# Side-chain changes in a minibinder against a STAS domain protein

The starting design is an 82-residue helical minibinder that lays its first helix against the target, a STAS domain-containing protein from Pseudomonadota. All structures and changes in binding described here are predictions, not measurements.

Target sequence: MDLISGENYHVRYDPTRSLVAISGILRLNGMSEYEPITAVLRQALAQNEILTIDLTELEFLNSSGIAMLSKFVIEARAHEGGSLTVLGSTAVAWQGKSLVNLKRLLPTLKLDFQ

Starting design: SQEERDSLTILKITFIHVLELLGIGKEPVEPPGKVTEERVKKIKKLPKSGKEAIEIVKSGKITKKDIKKIKKAIKDLEKLIN

Here is the predicted structure of the unmutated complex.
Amino acid sequence: MDLISGENYHVRYDPTRSLVAISGILRLNGMSEYEPITAVLRQALAQNEILTIDLTELEFLNSSGIAMLSKFVIEARAHEGGSLTVLGSTAVAWQGKSLVNLKRLLPTLKLDFQ
Amino acid sequence: SQEERDSLTILKITFIHVLELLGIGKEPVEPPGKVTEERVKKIKKLPKSGKEAIEIVKSGKITKKDIKKIKKAIKDLEKLIN
């Protein structure tokens, strides 16, 4: 069951797998509309030493969305003793360059492309 | 400062992402201005190219001529980030 569902997107949090999955098409209007998604990511980060963000089915993310992810990745610096992994897909063209640059904000970020 | 470096880095990442979306034929669809406003206030040395690229992204209508300006901004931001 989706924790957040929009018209063309879903956010699922599976605490038994320490995983948040974001799928579909995210075109939310500005950073304020992304706040519910950011809150899920913060909750998952606080509840799990090892957290995975699964973006393999995230087909589209607008510029506010990548800014939201970037801000979250900066916040993850305070996640001492833990780890953050982002799963991406080589089939989703924007993900390669856009996600690799997140490591500049958090060098310990693990990126895993499927 | 680290805060300024982070703001420059986020701005660069946003511009790279805009170019990636345009390269696959997708519009980076959103109302102008919100993605960068708070971050820009924290940057004392934002180059002219960065200011121009912000306005281009805020407009939501990005031409091929504008792509060159965004690429210039990315390069200039990278120099400031080191």
């Amino acid at each position: 069951m989706d924790l957040i569902s929009g018209e063309n997107y879903h956010v699922r949090y599976d605490p038994t797998r320490s995983l948040v999955a974001i799928s579909g098409i995210l075109r939310l209007n500005g950073m304020s509309e992304y706040e519910p998604i950011t809150a899920v990511l913060r909750q998952a980060l606080a509840q799990n030493e090892i957290l995975t963000i699964d973006l393999t089915e995230l087909e589209f993310l607008n510029s506010s969305g990548i800014a939201m992810l970037s801000k979250f990745v900066i916040e993850a610096r305070a996640h001492e003793g833990g780890s953050l992994t982002v799963l991406g897909s080589t089939a989703v063209a924007w993900q390669g360059k856009s996600l690799v640059n997140l490591k500049r904000l958090l060098p310990t970020l693990k990126l895993d492309f499927q | 400062s680290q805060e300024e470096r982070d703001s420059l880095t986020i701005l660069k990442i946003t511009f790279i992402h805009v170019l990636e979306l345009l390269g696959i034929g997708k519009e980076p669809v959103e109302p102008p201005g919100k993605v960068t406003e708070e971050r820009v206030k924290k940057i004392k040395k934002l180059p002219k190219s960065g200011k121009e690229a912000i306005e281009i992204v805020k407009s939501g209508k990005i031409t091929k001529k504008d792509i060159k300006k965004i690429k210039k901004a990315i390069k200039d931001l990278e120099k400031l980030i080191n």

Target residues are identified as such throughout; all others belong to the binder. Near the start of helix 1, Asp6 forms a salt bridge with target Arg77, Ile10 rests on target Ser70 and Ile74, and Ile13 meets target Asn101 and Leu105. Further along, His17 hydrogen-bonds to the target's Ser98 and Leu61 backbone, Glu20 pairs with target Lys97, and Leu21 lies against target Phe60 and Trp94. From helix 4, Glu78 reaches target Arg104.

Each candidate is made from, and compared with, the parent sequence, meaning the best design so far.

1. T9I+T14Q+P31D+E78H is predicted to strengthen binding greatly. The pose shifts, and Gln14, longer than threonine, hydrogen-bonds to the target's Ser63 backbone and packs against its Ile66 and Ala67. Position 78 exchanges its salt bridge for hydrogen bonds to target Ser63, while Ile81 gains target Phe60. Ile9 stays on target Leu105, and Asp31 has no lasting contact. The new bonds plausibly help, though no change is isolated. This becomes the parent sequence.

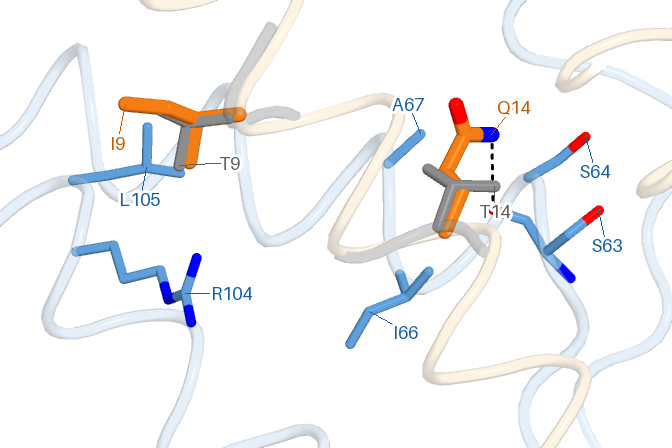
T14Q and T9I near target Ser63, Ile66, Ala67 and Leu105, with old side chains gray, new ones orange and target residues blue. The close-ups each come from a single predicted structure, whose polar contacts are dashed; the text counts only contacts that most of the models share.

2. I10M+Q14M+V18L+I81L comes out far behind in the prediction. Methionine's side chain cannot donate the hydrogen bond that Gln14 makes to target Ser63, and His78 loses its bond to the same backbone. Leu81 also leaves target Phe60. The added packing of Leu18 against target Ser63 seems a poor substitute.

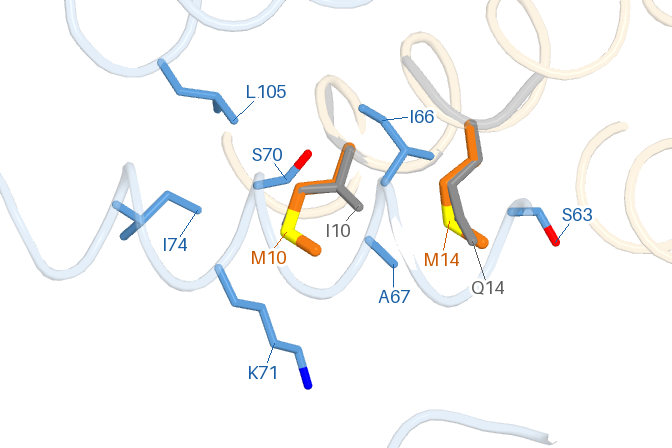
I10M and Q14M beside target Ser63, Ala67, Ser70, Lys71 and Ile74.

3. With Q2M+D6H+I10M+Q14I, predicted binding is reduced. Ile14 retains the packing against target Ile66 and Ala67 but lacks the backbone hydrogen bond. His6 still touches target Arg77, without aspartate's salt bridge. Both losses suggest that filling a space does not replace a polar interaction.

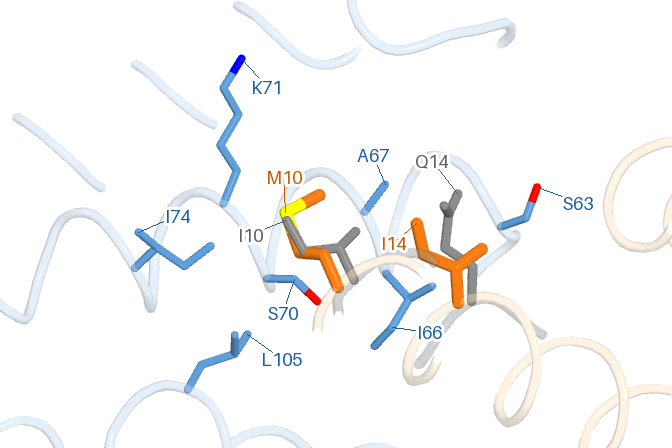
I10M and Q14I with target Ile66, Ala67, Ser70 and Lys71.

4. D6L+Q14L+I16Q+I81W is predicted to be very damaging. The leucines can supply neither the salt bridge to target Arg77 nor the hydrogen bond to target Ser63. Tryptophan, despite its larger surface, fails to keep Ile81's contact with target Phe60, and Ile10 loses part of its packing.

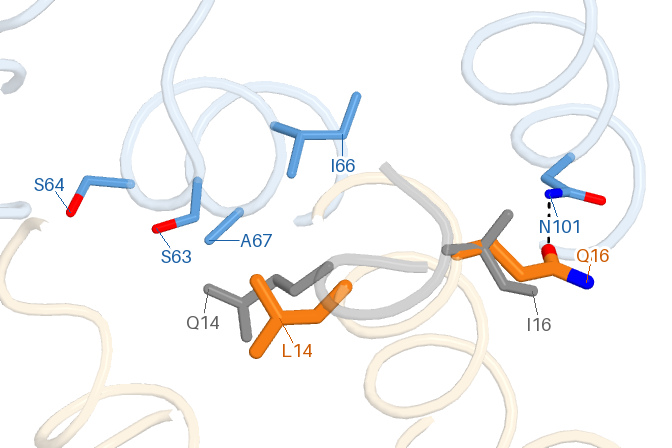
Q14L and I16Q near target Ser63, Ile66 and Asn101.

5. I10L+K12M+I13Y+K26R is predicted to weaken binding sharply. Removing Lys12 relieves a like-charge approach to target Arg104, but Leu10 loses target Ala67, Arg26 only grazes target Lys97, and Gln14 slips off target Ile66. Tyr13 keeps isoleucine's partners, so its ring may simply fit poorly; the contacts do not fully explain so large a drop.

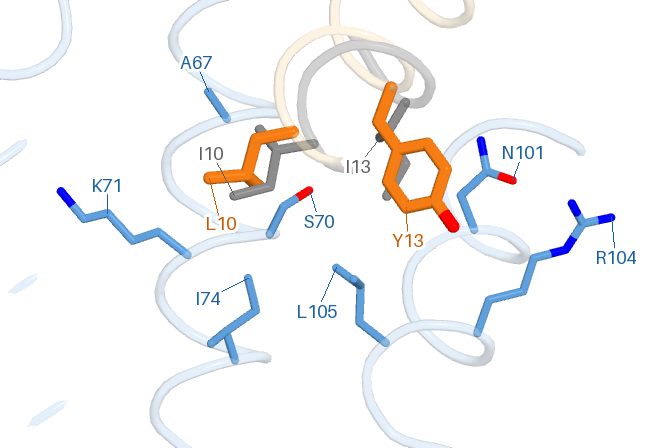
I10L and I13Y beside target Ala67, Ser70, Ile74, Asn101 and Leu105.

6. I10A+I16K+E20V+I81L falls behind the parent sequence in the prediction. Alanine appears too short to cover target Ala67, Ser70 and Ile74 as Ile10 does, and Leu81 again gives up target Phe60. Val20 preserves the contacts with target Trp94 and Lys97, making lost packing elsewhere the likelier cause.

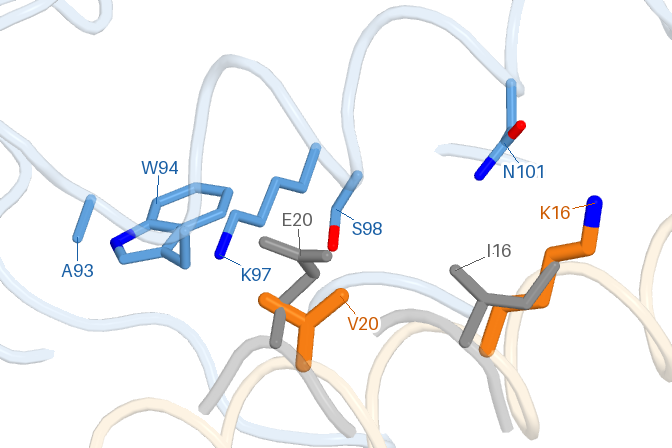
E20V and I16K near target Trp94, Lys97 and Asn101.

7. For Q2S+D6H+I13V+N82W, predicted binding is much reduced. Valine, one carbon smaller than isoleucine, loses the close fit against target Asn101 and Leu105. His6 offers target Arg77 a hydrogen bond in place of a salt bridge. Trp82 lies against target Arg27 and Phe60, but the backbone hydrogen bond from position 82 to that arginine disappears.

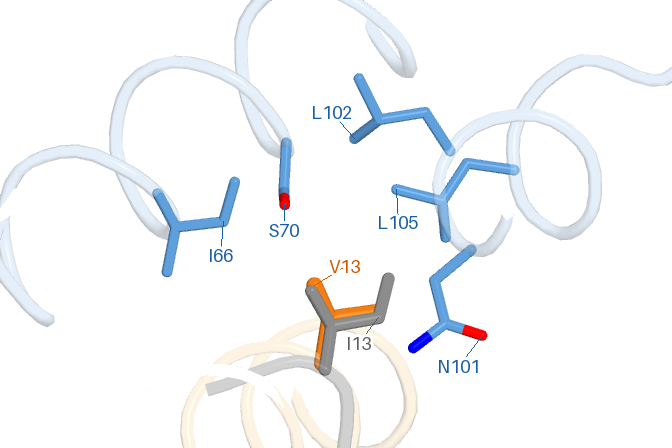
I13V among target Ile66, Ser70, Asn101 and Leu105.

8. I24N+K26V+R39Q+H78E is predicted to weaken binding greatly. Position 78 leaves target Asn62 and Ser63 to form a salt bridge with target Arg104, and position 26 moves from target Lys97 to target Phe60. In this shifted pose, Gln14 loses its backbone bond and Ile13 leaves target Leu105. A new charge pair can thus accompany a poorer overall fit.

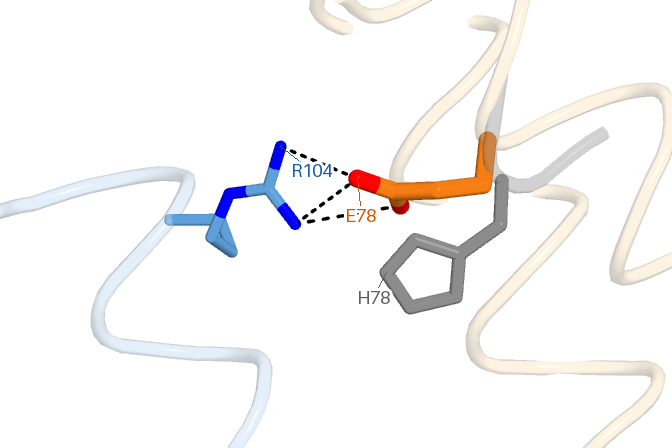
H78E and target Arg104, with the old binder laid onto the new pose.

9. D6L+I9R+I10P+E20Q comes out far behind in the prediction. The binder cannot be placed reliably, so its new contacts are unknown. Proline lacks the backbone NH that helical hydrogen bonding needs and may distort helix 1, while Leu6 removes the charge that pairs with target Arg77.

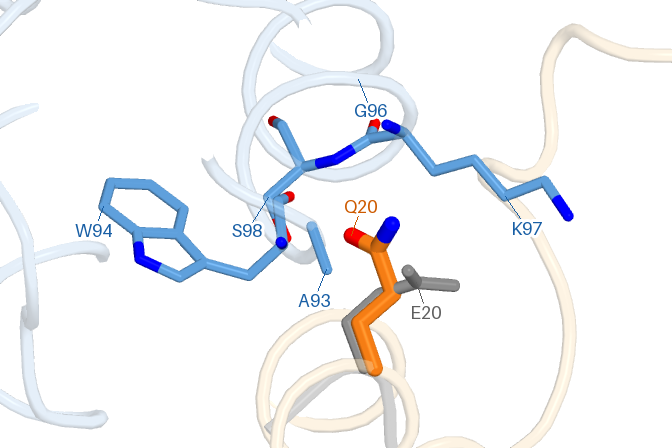
E20Q near target Trp94 and Lys97, with the candidate laid onto the parent's pose.

10. I13Q+I16F+L21E+K26R is predicted to be highly damaging. Polar side chains replace hydrophobic ones on the binding face: Gln13 loses target Leu105, and Glu21 loses target Trp94. Shielding such groups from water is costly, which may contribute. Phe16 finds no steady partner, and Gln14's backbone bond is gone.

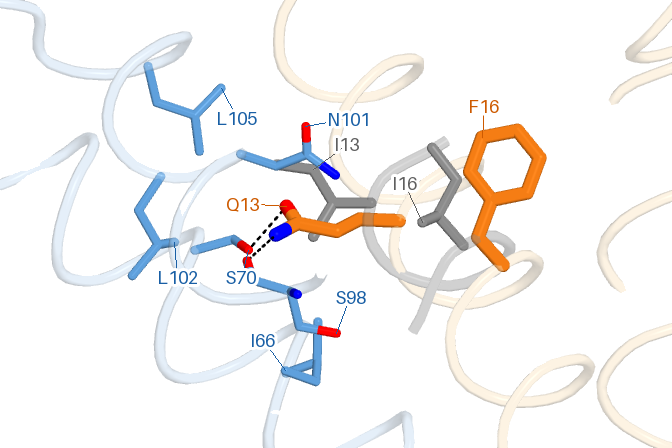
I13Q and I16F with target Ile66, Asn101 and Leu105.

11. With Q2E+R39Q+H78E, predicted binding is improved. Where Gln2 only brushes target Arg77, Glu2 forms a salt bridge. Glu78 keeps the hydrogen bonds to target Ser63, Glu30 now pairs with target Arg104, and Gln39 makes no stable contact. Candidate 8 shares R39Q+H78E, so the contrast points to Q2E, to retaining Ile24 and Lys26, or to both. This candidate becomes the parent sequence.

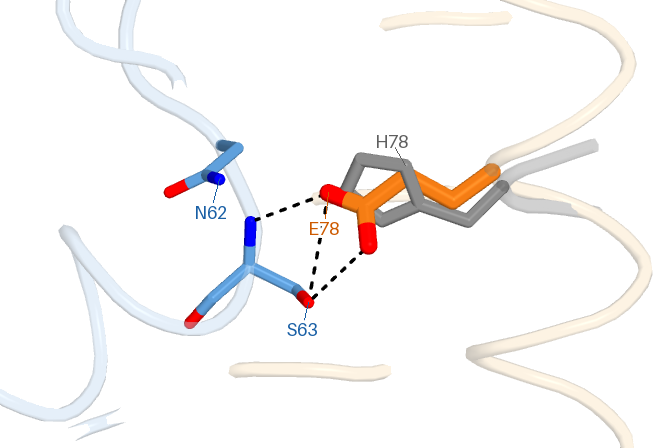
H78E beside target Asn62 and Ser63.

12. H17R+V18A+E20H+I81M is predicted to weaken binding severely. Arg17 still bonds to the target's Leu61 backbone but loses target Ser98, suggesting that histidine's compact ring spans these partners better. His20 forfeits the salt bridge to target Lys97, Met81 leaves target Phe60, and the binder shifts.

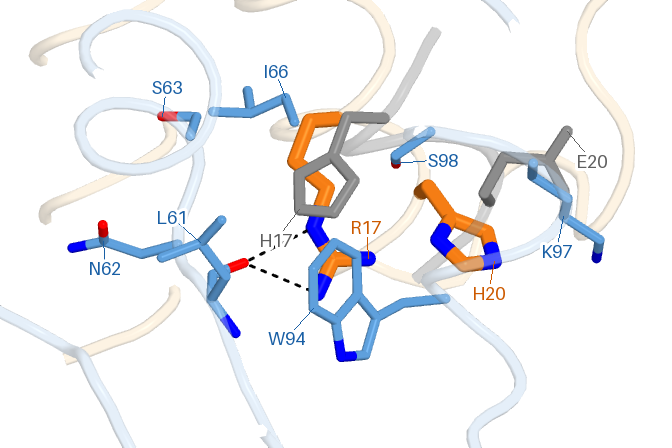
H17R and E20H among target Leu61, Trp94, Lys97 and Ser98.

13. I13E+Q14F+E30F trails far behind in the prediction. Glu13 gains a hydrogen bond to target Asn101 but leaves the hydrophobic target Leu105. Phenylalanine can reproduce neither Gln14's bond to target Ser63 nor Glu30's salt bridge with target Arg104. The altered pose brings Arg5 and Lys12 near that arginine, probably adding repulsion.

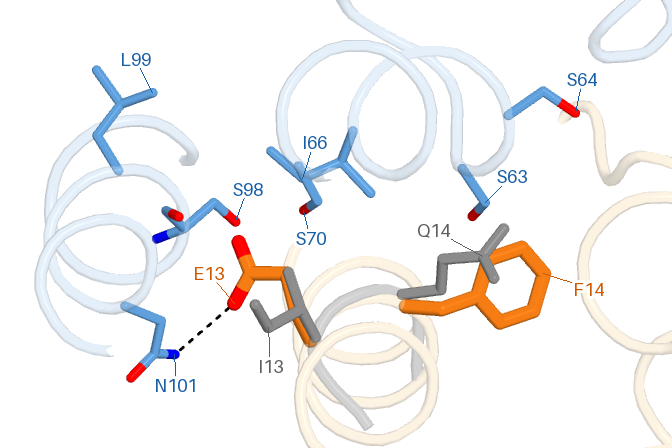
I13E and Q14F near target Ser63, Ile66, Ser98 and Asn101.

14. For H17Y+E20K+L21Y+E30S, predicted binding is greatly reduced. Tyr17, like arginine before it, keeps the bond to target Leu61 and loses target Ser98. Lys20 reverses the charge that suits target Lys97, Tyr21 leaves target Trp94, and Ser30 releases target Arg104. The binder moves, loosening the packing of Ile10 and Ile13.

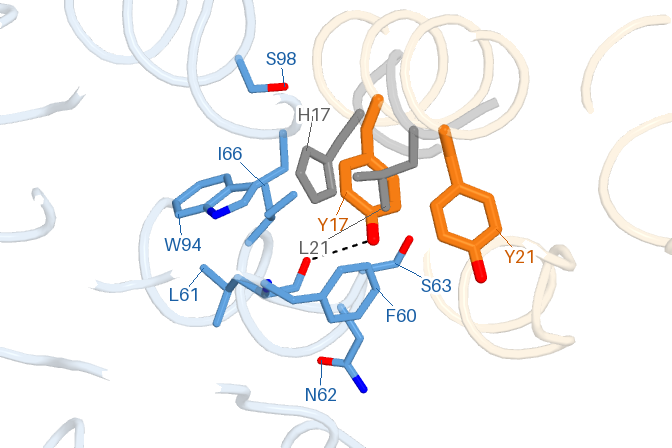
H17Y and L21Y with target Phe60, Leu61, Trp94 and Ser98.

15. D6N+E30L+E78R+N82Y is predicted to be very damaging. Asn6 resembles aspartate in shape but, being neutral, only hydrogen-bonds to target Arg77. Leu30 loses target Arg104 and Arg78 loses target Ser63, whereas Tyr82 preserves the backbone bond to target Arg27. Removal of the acidic side chains is the likeliest explanation, though their shares cannot be separated.

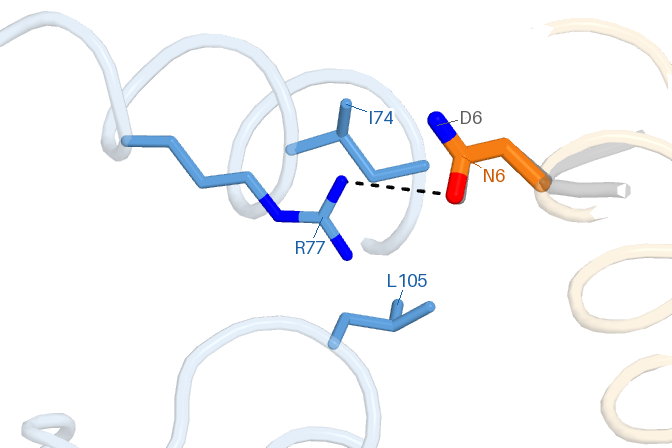
D6N beside target Ile74, Arg77 and Leu105.

16. I13L+E20M+I74L is predicted to be tolerated, leaving binding about unchanged. Leu13 covers target Asn101 and Leu105 as isoleucine does. Met20 gives up its salt bridge but packs against target Trp94 and Lys97, and Glu30 picks up that lysine, perhaps compensating. Binder position 74 has little contact before or after. These changes are not carried forward.

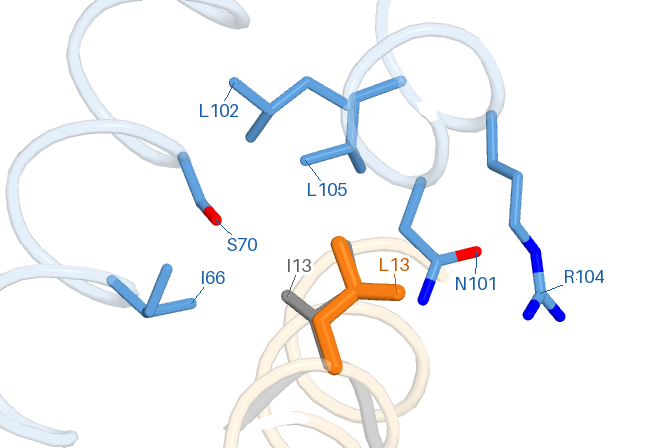
I13L near target Ile66, Asn101 and Leu105.

17. E2Q+K51I+I54V+N82D comes out far behind in the prediction. Gln2 loses the salt bridge to target Arg77, and position 82 abandons target Arg27 to pair with target Arg104. As in candidate 8, such a pairing accompanies a shifted pose and poorer packing at Ile10 and Ile13. Positions 51 and 54 do not engage the target, so any effect from them is presumably indirect.

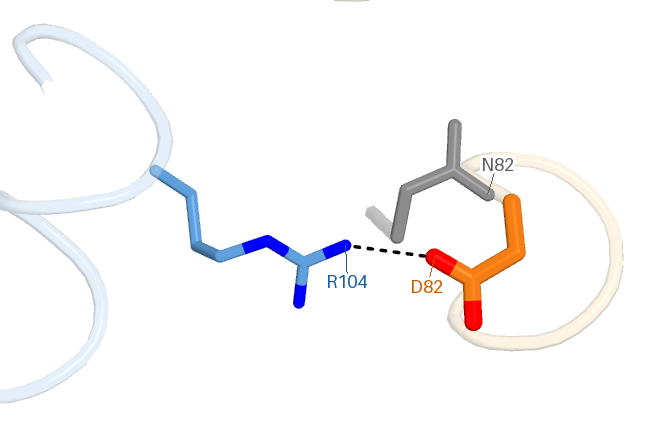
N82D and target Arg104, with the old binder laid onto the new pose.

18. I13N+I16T+H17S is predicted to weaken binding sharply. Asn13 hydrogen-bonds to target Asn101 but loses target Leu105. Ser17 retains only target Ile66, apparently too short for histidine's hydrogen bonds. Although Thr16 gains target Lys97, the pose changes and Glu20's salt bridge to that lysine breaks.

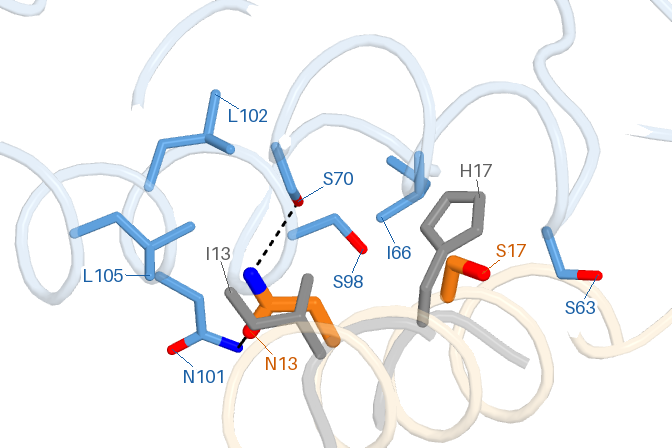
H17S and I13N among target Ile66, Ser98, Asn101 and Leu105.

The best design overall is candidate 11, predicted to bind far better than the start. It carries Q2E+T9I+T14Q+P31D+R39Q, with position 78 back at its original glutamate.

Final design: SEEERDSLIILKIQFIHVLELLGIGKEPVEDPGKVTEEQVKKIKKLPKSGKEAIEIVKSGKITKKDIKKIKKAIKDLEKLIN

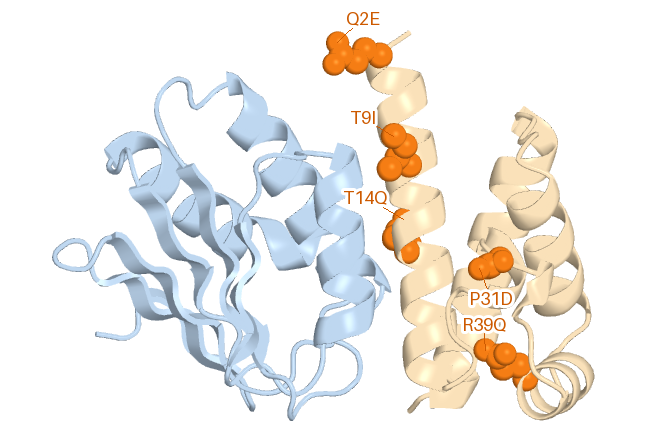
The whole final complex, with the target pale blue, the binder pale orange and side chains that differ from the start as orange spheres.

The predictions favor an interface carried by helix 1, with medium-sized aliphatic side chains: Ile9 and Ile13 against target Leu105, Ile10 across target Ala67, Ser70 and Ile74, and Leu21 on target Phe60 and Trp94. Leucine also appears acceptable at position 13. Among these belong well-matched polar groups, with Gln14 reaching the target's Ser63 backbone and His17 linking target Leu61 and Ser98. At the binder's far end, Glu78 or histidine bonds to target Ser63, Ile81 covers target Phe60, and the backbone of residue 82 meets target Arg27.

Around this core, the predictions favor acids facing the target's basic residues: Glu2 and Asp6 for target Arg77, Glu30 for target Arg104, and Glu20 for target Lys97, although methionine seems tolerated at 20. They disfavor small, polar or aromatic residues at 13, alanine or proline at 10, hydrophobic replacements for Gln14, replacement of His17, and new contacts that come with loosened packing along helix 1. Because every candidate combines several changes, each single-position preference remains an inference.